Interviewer: Which surface of the target does this nanobody cover?

Designer: It covers a patch of loops, strands and helix on a DUF1436 family protein from Pasteurellaceae, where exposed hydrophobic side chains lie among charged ones. The structures are computer models, and every effect on binding is predicted from them rather than measured.

Interviewer: The target sequence is: MSEYSVLIKKTEKFILVNYFLESVLSVLDPKQDINLLPPNTTYSALGKHIRENLSKSREIDFDELRAIMSLDSDDIFLKSLEQKIKEEFSYKNKKEIYKNMDFLSVSIMNNIIIITPWHQDSLDGYTAIEDENRKWVRFEYPIDISDEELGKVVMEGFKYCTSIYKKK

The starting nanobody is: QLQLQESGPGLVKPSETLSLTCTVSGGYIISSYDYWGWIRQPPGKGLEWIGHIDYSGITFYEPSLENRVTISVDTSKNQFSLKLSSVTAADTAVYYCARKSEGGGFSHRGQGTLVTVSS

Here is the predicted structure of the unmutated complex.
Amino acid sequence: MSEYSVLIKKTEKFILVNYFLESVLSVLDPKQDINLLPPNTTYSALGKHIRENLSKSREIDFDELRAIMSLDSDDIFLKSLEQKIKEEFSYKNKKEIYKNMDFLSVSIMNNIIIITPWHQDSLDGYTAIEDENRKWVRFEYPIDISDEELGKVVMEGFKYCTSIYKKK
Amino acid sequence: QLQLQESGPGLVKPSETLSLTCTVSGGYIISSYDYWGWIRQPPGKGLEWIGHIDYSGITFYEPSLENRVTISVDTSKNQFSLKLSSVTAADTAVYYCARKSEGGGFSHRGQGTLVTVSS
């Protein structure tokens, strides 16, 4: 169970960090701000932005989780996010947004930063990358690395991301 | 590509057990970093989460259903199932099996199956 987590989505046009609310499921906070960073954001600025979003991730009780799920609030948030991205960058449709996207998580567990690159297995879905021993590809760092080092290792982690829409 | 398909009876008598199976293709239930679960939509109401199994094999249930619901996995068939005992008319709904990636809704779901509880 991660204590704090964010999902980072990256394309040629932007970097987006979204934080989760944690329960028996991790769900996107439907009230979070949408901040689209340029792809050439410095390591230090990226690391700072990631830590700011991690600080907003929190544990929620079951009543709050139920409310989000019952109202589809996280799906409504995702649709508004997609609309903003489409308008900001003049994408034609949802497929154009996602086909060149990399997905990566940054999570904190027991004072360890864990970076997980994902395999995109559908337009907006992703799953674990497994090594030859069926273990997840994950990278661990001390919690106290600098913002610059965090941004650097996150950008390095994106190189491991894979997708059914990208050639090897 | 990931696909989910529900199967099971569409009519269940009151006090009996509702039983549904979800067949998954294009992915693996236990070995992925995903949540596999059941949601339902009663007529005229919003979606209700019933329960799920996480990637480590642990099940979680909606507390109001906890004593009537069982979710189980058959890894050899890449299937997971729902059993809801002692059904009443209030359990009439469209039932969906679904996969959830972290940070999203239940975005990959089957087409849904209507289960009617009636005499």

Numbering is sequential along each chain, with no antibody scheme. The first step pairs G103W and G105K in the binder's CDR3. What happens?

Designer: G103 grazes target F20, S26, L28 and Y126, and G105 brushes target D74. The pair ranks far worse and yields no reliable pose, so the starting design remains the current lead. The loop may need glycine's small size or flexibility, though neither swap can be blamed alone.

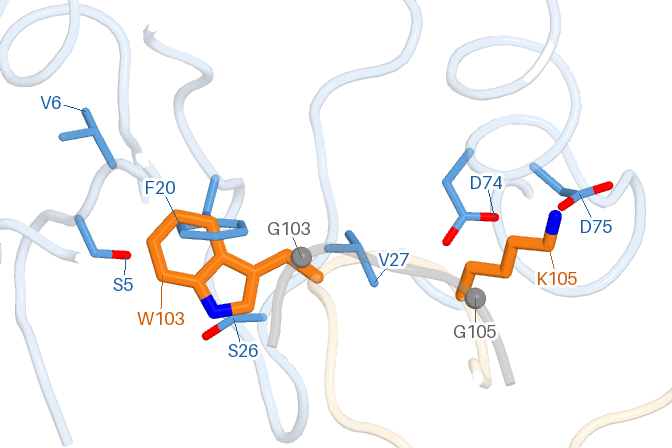
G103W and G105K on the earlier pose near target F20, S26 and D74, with old side chains gray, new ones orange and target residues blue. Each close-up shows one of several predicted models, with close polar atoms joined by dashes; the text counts only contacts that most of the models share.

Interviewer: What about Y55T with F60M, in CDR2?

Designer: Y55 rests against target W136, and F60 against target V24. Replacing both is predicted to be severely damaging, and the lead stays. The binder cannot be placed with confidence. Losing two aromatic surfaces is a plausible cause, but their separate roles are unresolved.

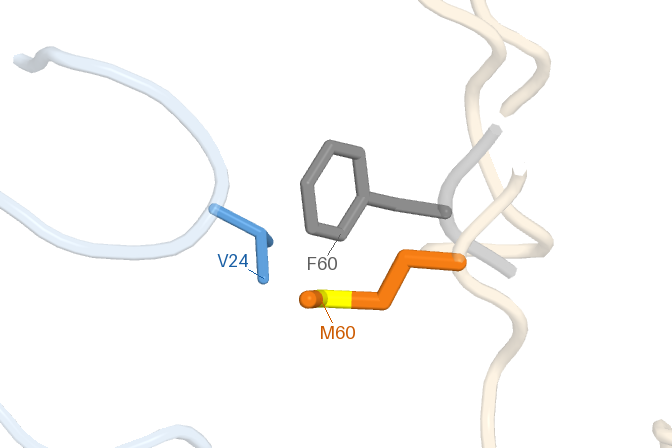
F60M beside target V24.

Interviewer: How does Y35I in CDR1 fare?

Designer: Y35 has no lasting contact with the target. The swap ranks better and gives us a new lead. Isoleucine makes no steady contact either, but hydrogen bonds appear from binder Y33 to the backbone of target R134 and from binder E102 to target S105. The benefit is probably indirect, perhaps through how the loops settle around a smaller, branched residue.

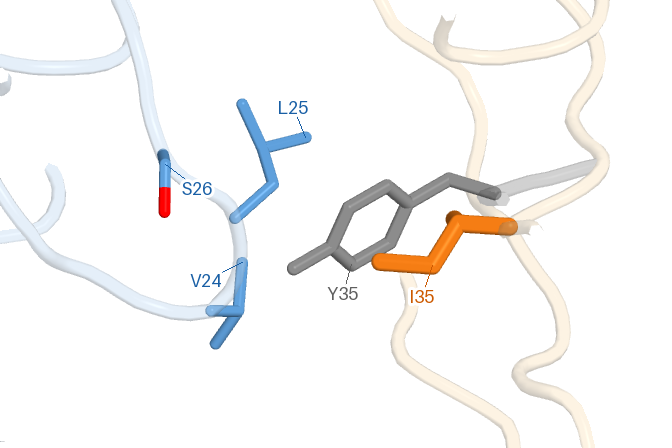
Y35I with target V24, L25 and S26.

Interviewer: And E102D, which shortens an acid in CDR3?

Designer: E102 lies against target F103 and W118 and bonds to S105. Aspartate ranks worse, so glutamate stays. D102 only skims W118, and although binder S101 gains packing with target Y126, Y33 loses its bond to target R134. Since the charge is unchanged, reach seems to matter.

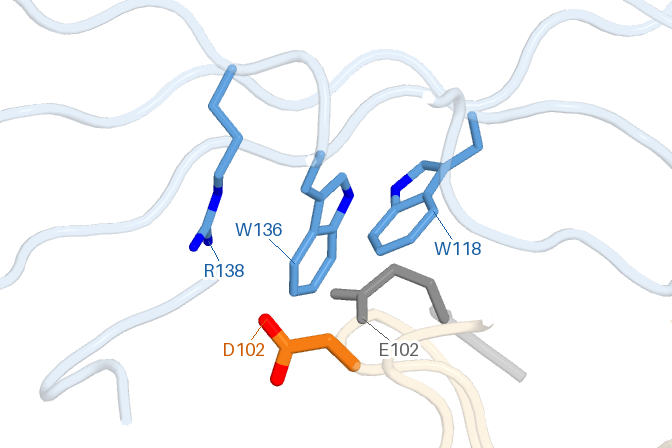
E102D near target W118, W136 and R138, with the old binder laid onto the new pose.

Interviewer: Suppose E102L comes together with Y61F in CDR2?

Designer: E102 starts with those same contacts, while Y61 just reaches target F62. This step ranks far worse and is dropped. There is no trustworthy pose to interpret. Leucine cannot form glutamate's side-chain hydrogen bond, which may contribute, but the missing tyrosine hydroxyl could matter too.

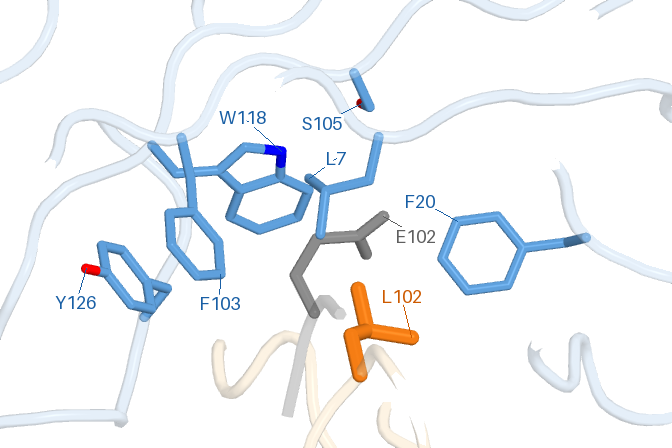
E102L among target F103, S105, W118 and Y126.

Interviewer: What does F106Y do in CDR3?

Designer: F106 sits against target L25 and M69. Adding a hydroxyl is predicted to be highly damaging, so phenylalanine is kept. No dependable pose emerges. My inference is that these greasy neighbours suit a plain ring, since burying a hydroxyl without a partner is costly.

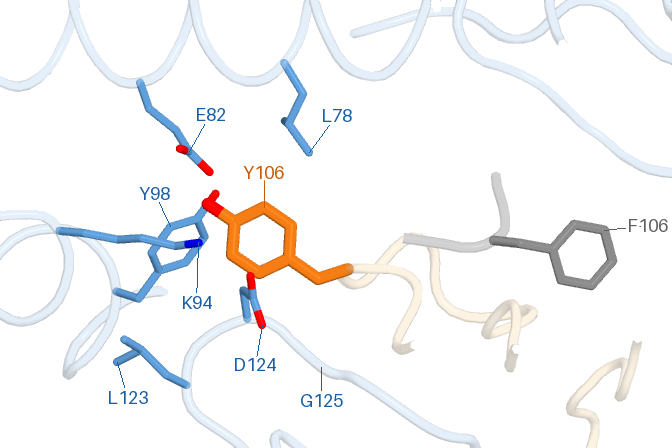
F106Y laid onto the earlier pose, with target residues including L78, Y98 and D124.

Interviewer: How about H52Y with Y61F, both in CDR2?

Designer: H52 touches target V24 and L25 and hydrogen-bonds to the V24 backbone, while Y61 brushes target F62. The combination ranks far worse than the current lead, which stands, and its placement is uncertain. Tyrosine may be too large for histidine's spot, but Y61F is never tested alone and could share the blame.

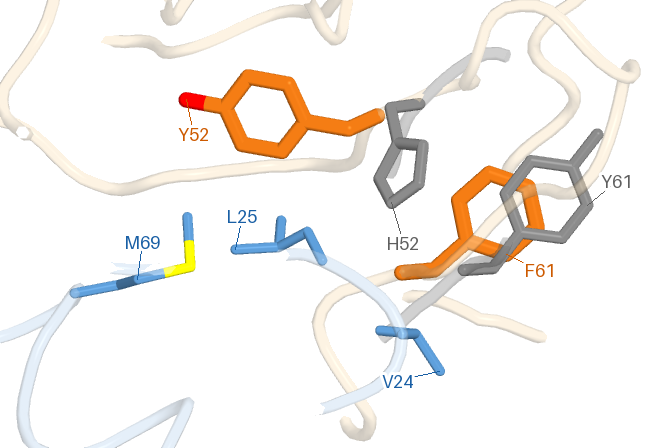
The H52Y and Y61F variant, with target V24, L25 and M69.

Interviewer: The next step combines S32G in CDR1 with S107Q in CDR3. What follows?

Designer: The backbone of S32 bonds to target T127, and S107 has no steady partner. Together the swaps are predicted to be advantageous, and both carry forward. G32 only grazes target T127 and E130, while Q107 meets target L78. Binder Q1 now touches target S122, and binder L2 and Y33 bond to the backbones of target D121 and W136. Hydrogen bonds from binder H52, E102 and G105 disappear. The interface seems to resettle favorably, though neither swap can take sole credit.

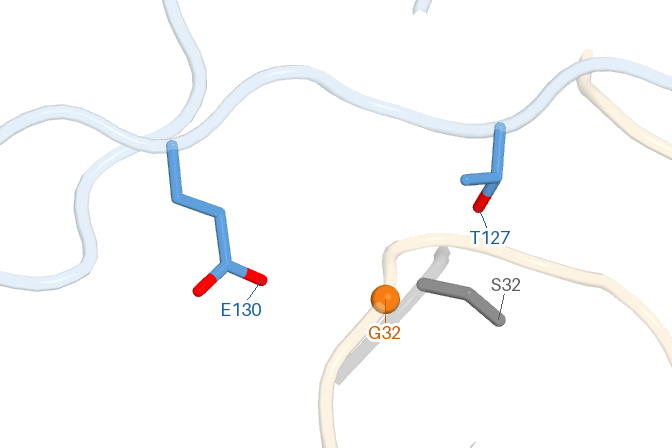
S32G near target T127 and E130.

Interviewer: What comes of S101D in CDR3?

Designer: S101 leans on target Y126 and bonds to its backbone. Aspartate is predicted to be tolerated, ranking about the same, and the lead keeps serine. D101 makes only glancing contact with target D124, G125 and Y126. The contacts don't explain why losing the bond costs so little.

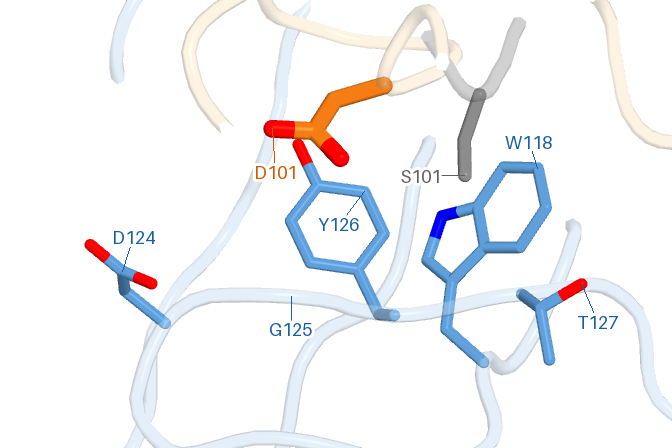
S101D with target D124, G125 and Y126.

Interviewer: And if the swap is E102M?

Designer: In the current lead, E102 touches target W136 and forms a salt bridge with R138. Methionine ranks worse and is left behind. It nestles among target L7, F20, F103, W118 and Y126, but the bridge goes, as do the bonds from binder L2 and S101 to the target backbone. Hydrophobic packing apparently fails to repay those polar losses.

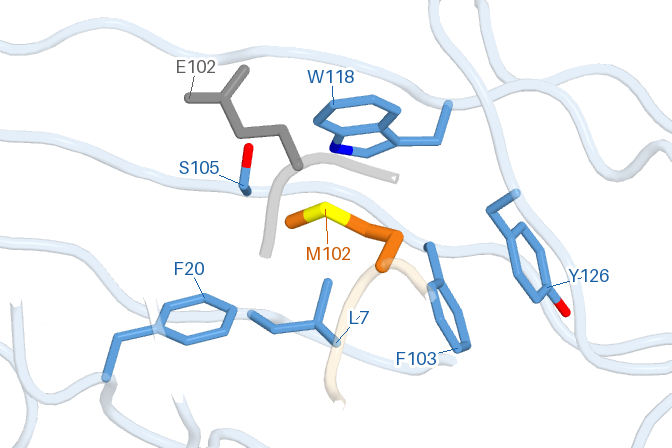
E102M among target L7, F20, F103, W118 and Y126, with the old binder laid onto the new pose.

Interviewer: Where does H52V land?

Designer: H52 still lies against target V24 and L25. With valine the design ranks far worse, so histidine remains. The pose shifts, V52 scarcely reaches target L25 and M69, and binder W49 leaves target V24. Binder L2 and Y33 also lose bonds to the target backbone. Considering the earlier tyrosine variant too, histidine's size and shape may help seat the binder on this loop.

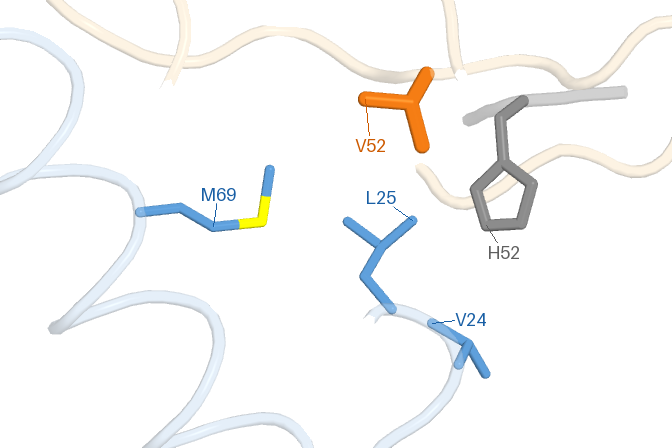
H52V beside target V24, L25 and M69.

Interviewer: What is the prediction for Y33I in CDR1?

Designer: Y33 spreads across target A128, E130 and W136 and bonds to the W136 backbone. The swap is predicted to be damaging and is not kept. Isoleucine contacts target W118 and W136, but its side chain cannot hydrogen-bond. This loop probably favors tyrosine's broad ring and polar tip.

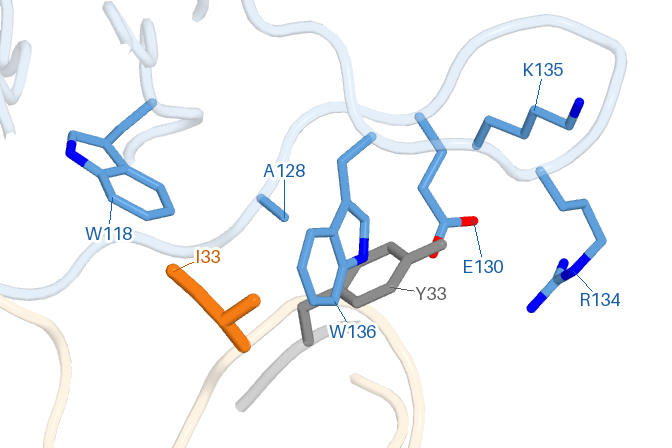
Y33I with target W118, A128, E130 and W136.

Interviewer: And K100Y in CDR3?

Designer: K100 runs alongside target L25 and S26. Tyrosine ranks better and joins the current lead. It keeps the L25 contact, while binder W49 gains target M69, Q107 gains target Y126, and G105 forms a backbone-to-backbone bond with target S26. An uncharged ring plausibly suits the leucine better and helps the neighbouring residues settle.

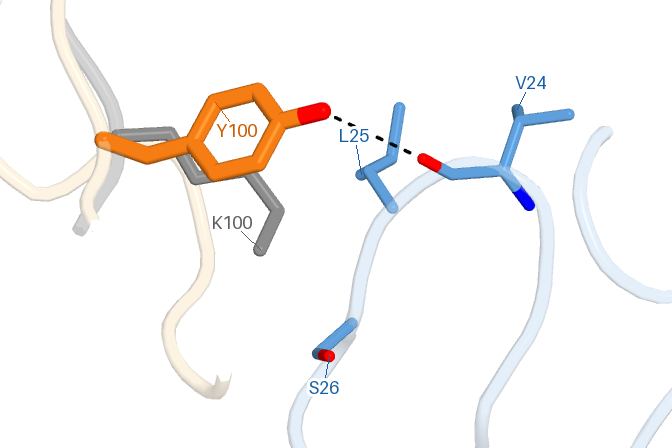
K100Y beside target V24, L25 and S26.

Interviewer: What happens when E102R reverses the charge?

Designer: Here E102 rests on target W136. The reversal ranks worse, leaving the lead unchanged. Arginine forms a salt bridge with target E3, bonds to S5 and S26, and lies against F20 and W118. However, binder Q1, L2 and Y33 lose hydrogen bonds to target Y165, D121 and R134, respectively. Accommodating arginine may disturb more than it adds.

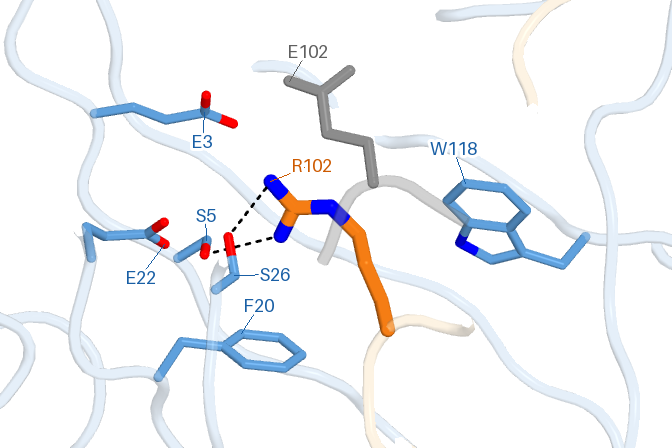
E102R near target E3, S5, F20, S26 and W118, with the old binder laid onto the new pose.

Interviewer: How does R99Y in CDR3 compare?

Designer: R99 forms a salt bridge with target D121. Tyrosine is predicted to be very damaging, so arginine stays. Y99 touches target T127 and bonds to the A128 backbone, but it cannot replace the charge pair, and contacts at the binder's N-terminus rearrange. The bridge is probably an anchor.

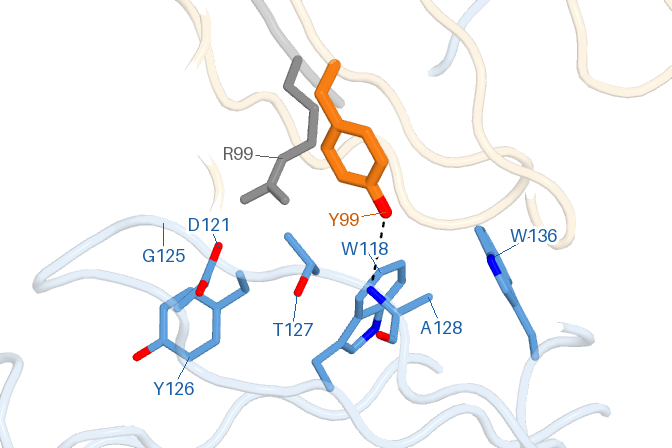
R99Y with target D121, T127 and A128.

Interviewer: What about Y33A?

Designer: Y33 now covers target A128, E130, K135 and W136 and bonds to the backbones of R134 and W136. Alanine ranks worse and is set aside. It touches target W118 and W136 without those bonds, and new framework contacts with target S70 and D72 apparently don't compensate. As with isoleucine, the likely cost is the missing ring and hydroxyl.

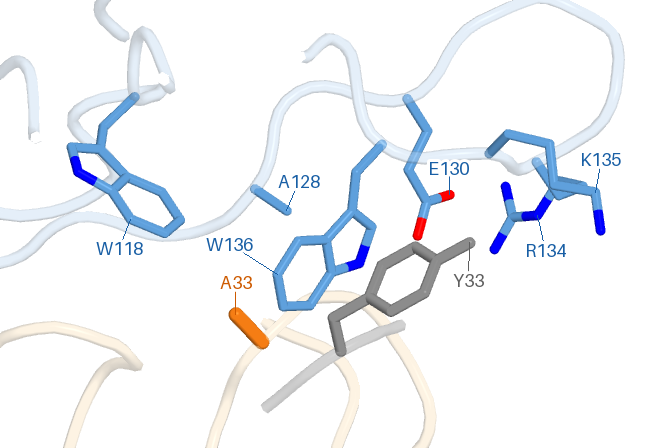
Y33A with target W118, R134, K135 and W136.

Interviewer: Which design comes out best overall?

Designer: The one carrying S32G, Y35I, K100Y and S107Q ranks far better than the start, with a confidently predicted interface.

Its sequence is: QLQLQESGPGLVKPSETLSLTCTVSGGYIISGYDIWGWIRQPPGKGLEWIGHIDYSGITFYEPSLENRVTISVDTSKNQFSLKLSSVTAADTAVYYCARYSEGGGFQHRGQGTLVTVSS

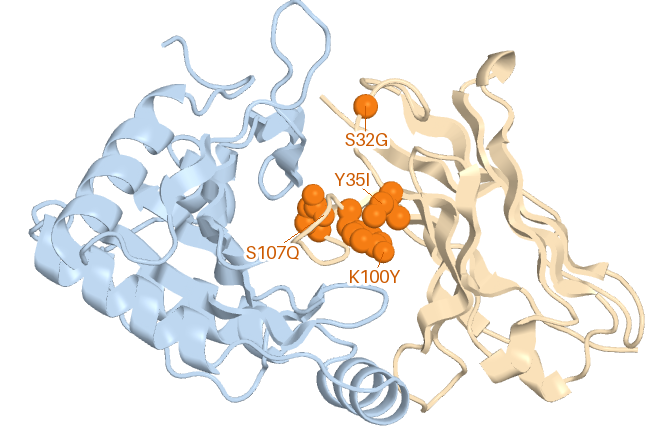
The whole final complex, with the target pale blue, the binder pale orange and side chains that differ from the start as orange spheres.

Interviewer: So what does this target want from a binder?

Designer: The predictions favor rings over the target's hydrophobic V24 and L25, supplied by binder W49, H52, Y100 and F106, with W49 also reaching target F62 and M69. At the target loop bearing W136, they favor tyrosine at binder position 33, which both packs and hydrogen-bonds.

Charge pairs accompany that packing: binder R99 with target D121, E62 with target R66, and R109 with target D75, though only the first is probed by a swap. Binder L2, S101, G105 and Q107 bond to the target backbone. Isoleucine is favored at binder position 35, as are G32 and Q107 together, and glutamate at 102 outranks shorter, hydrophobic and positive replacements.

The predictions argue against trimming the binder's Y33 or H52, adding a hydroxyl to F106, trading R99 for tyrosine, enlarging G103 and G105 together, or removing the rings of Y55 and F60 together. They also caution against judging a side chain by its own new contacts, because those can come with losses elsewhere in the interface.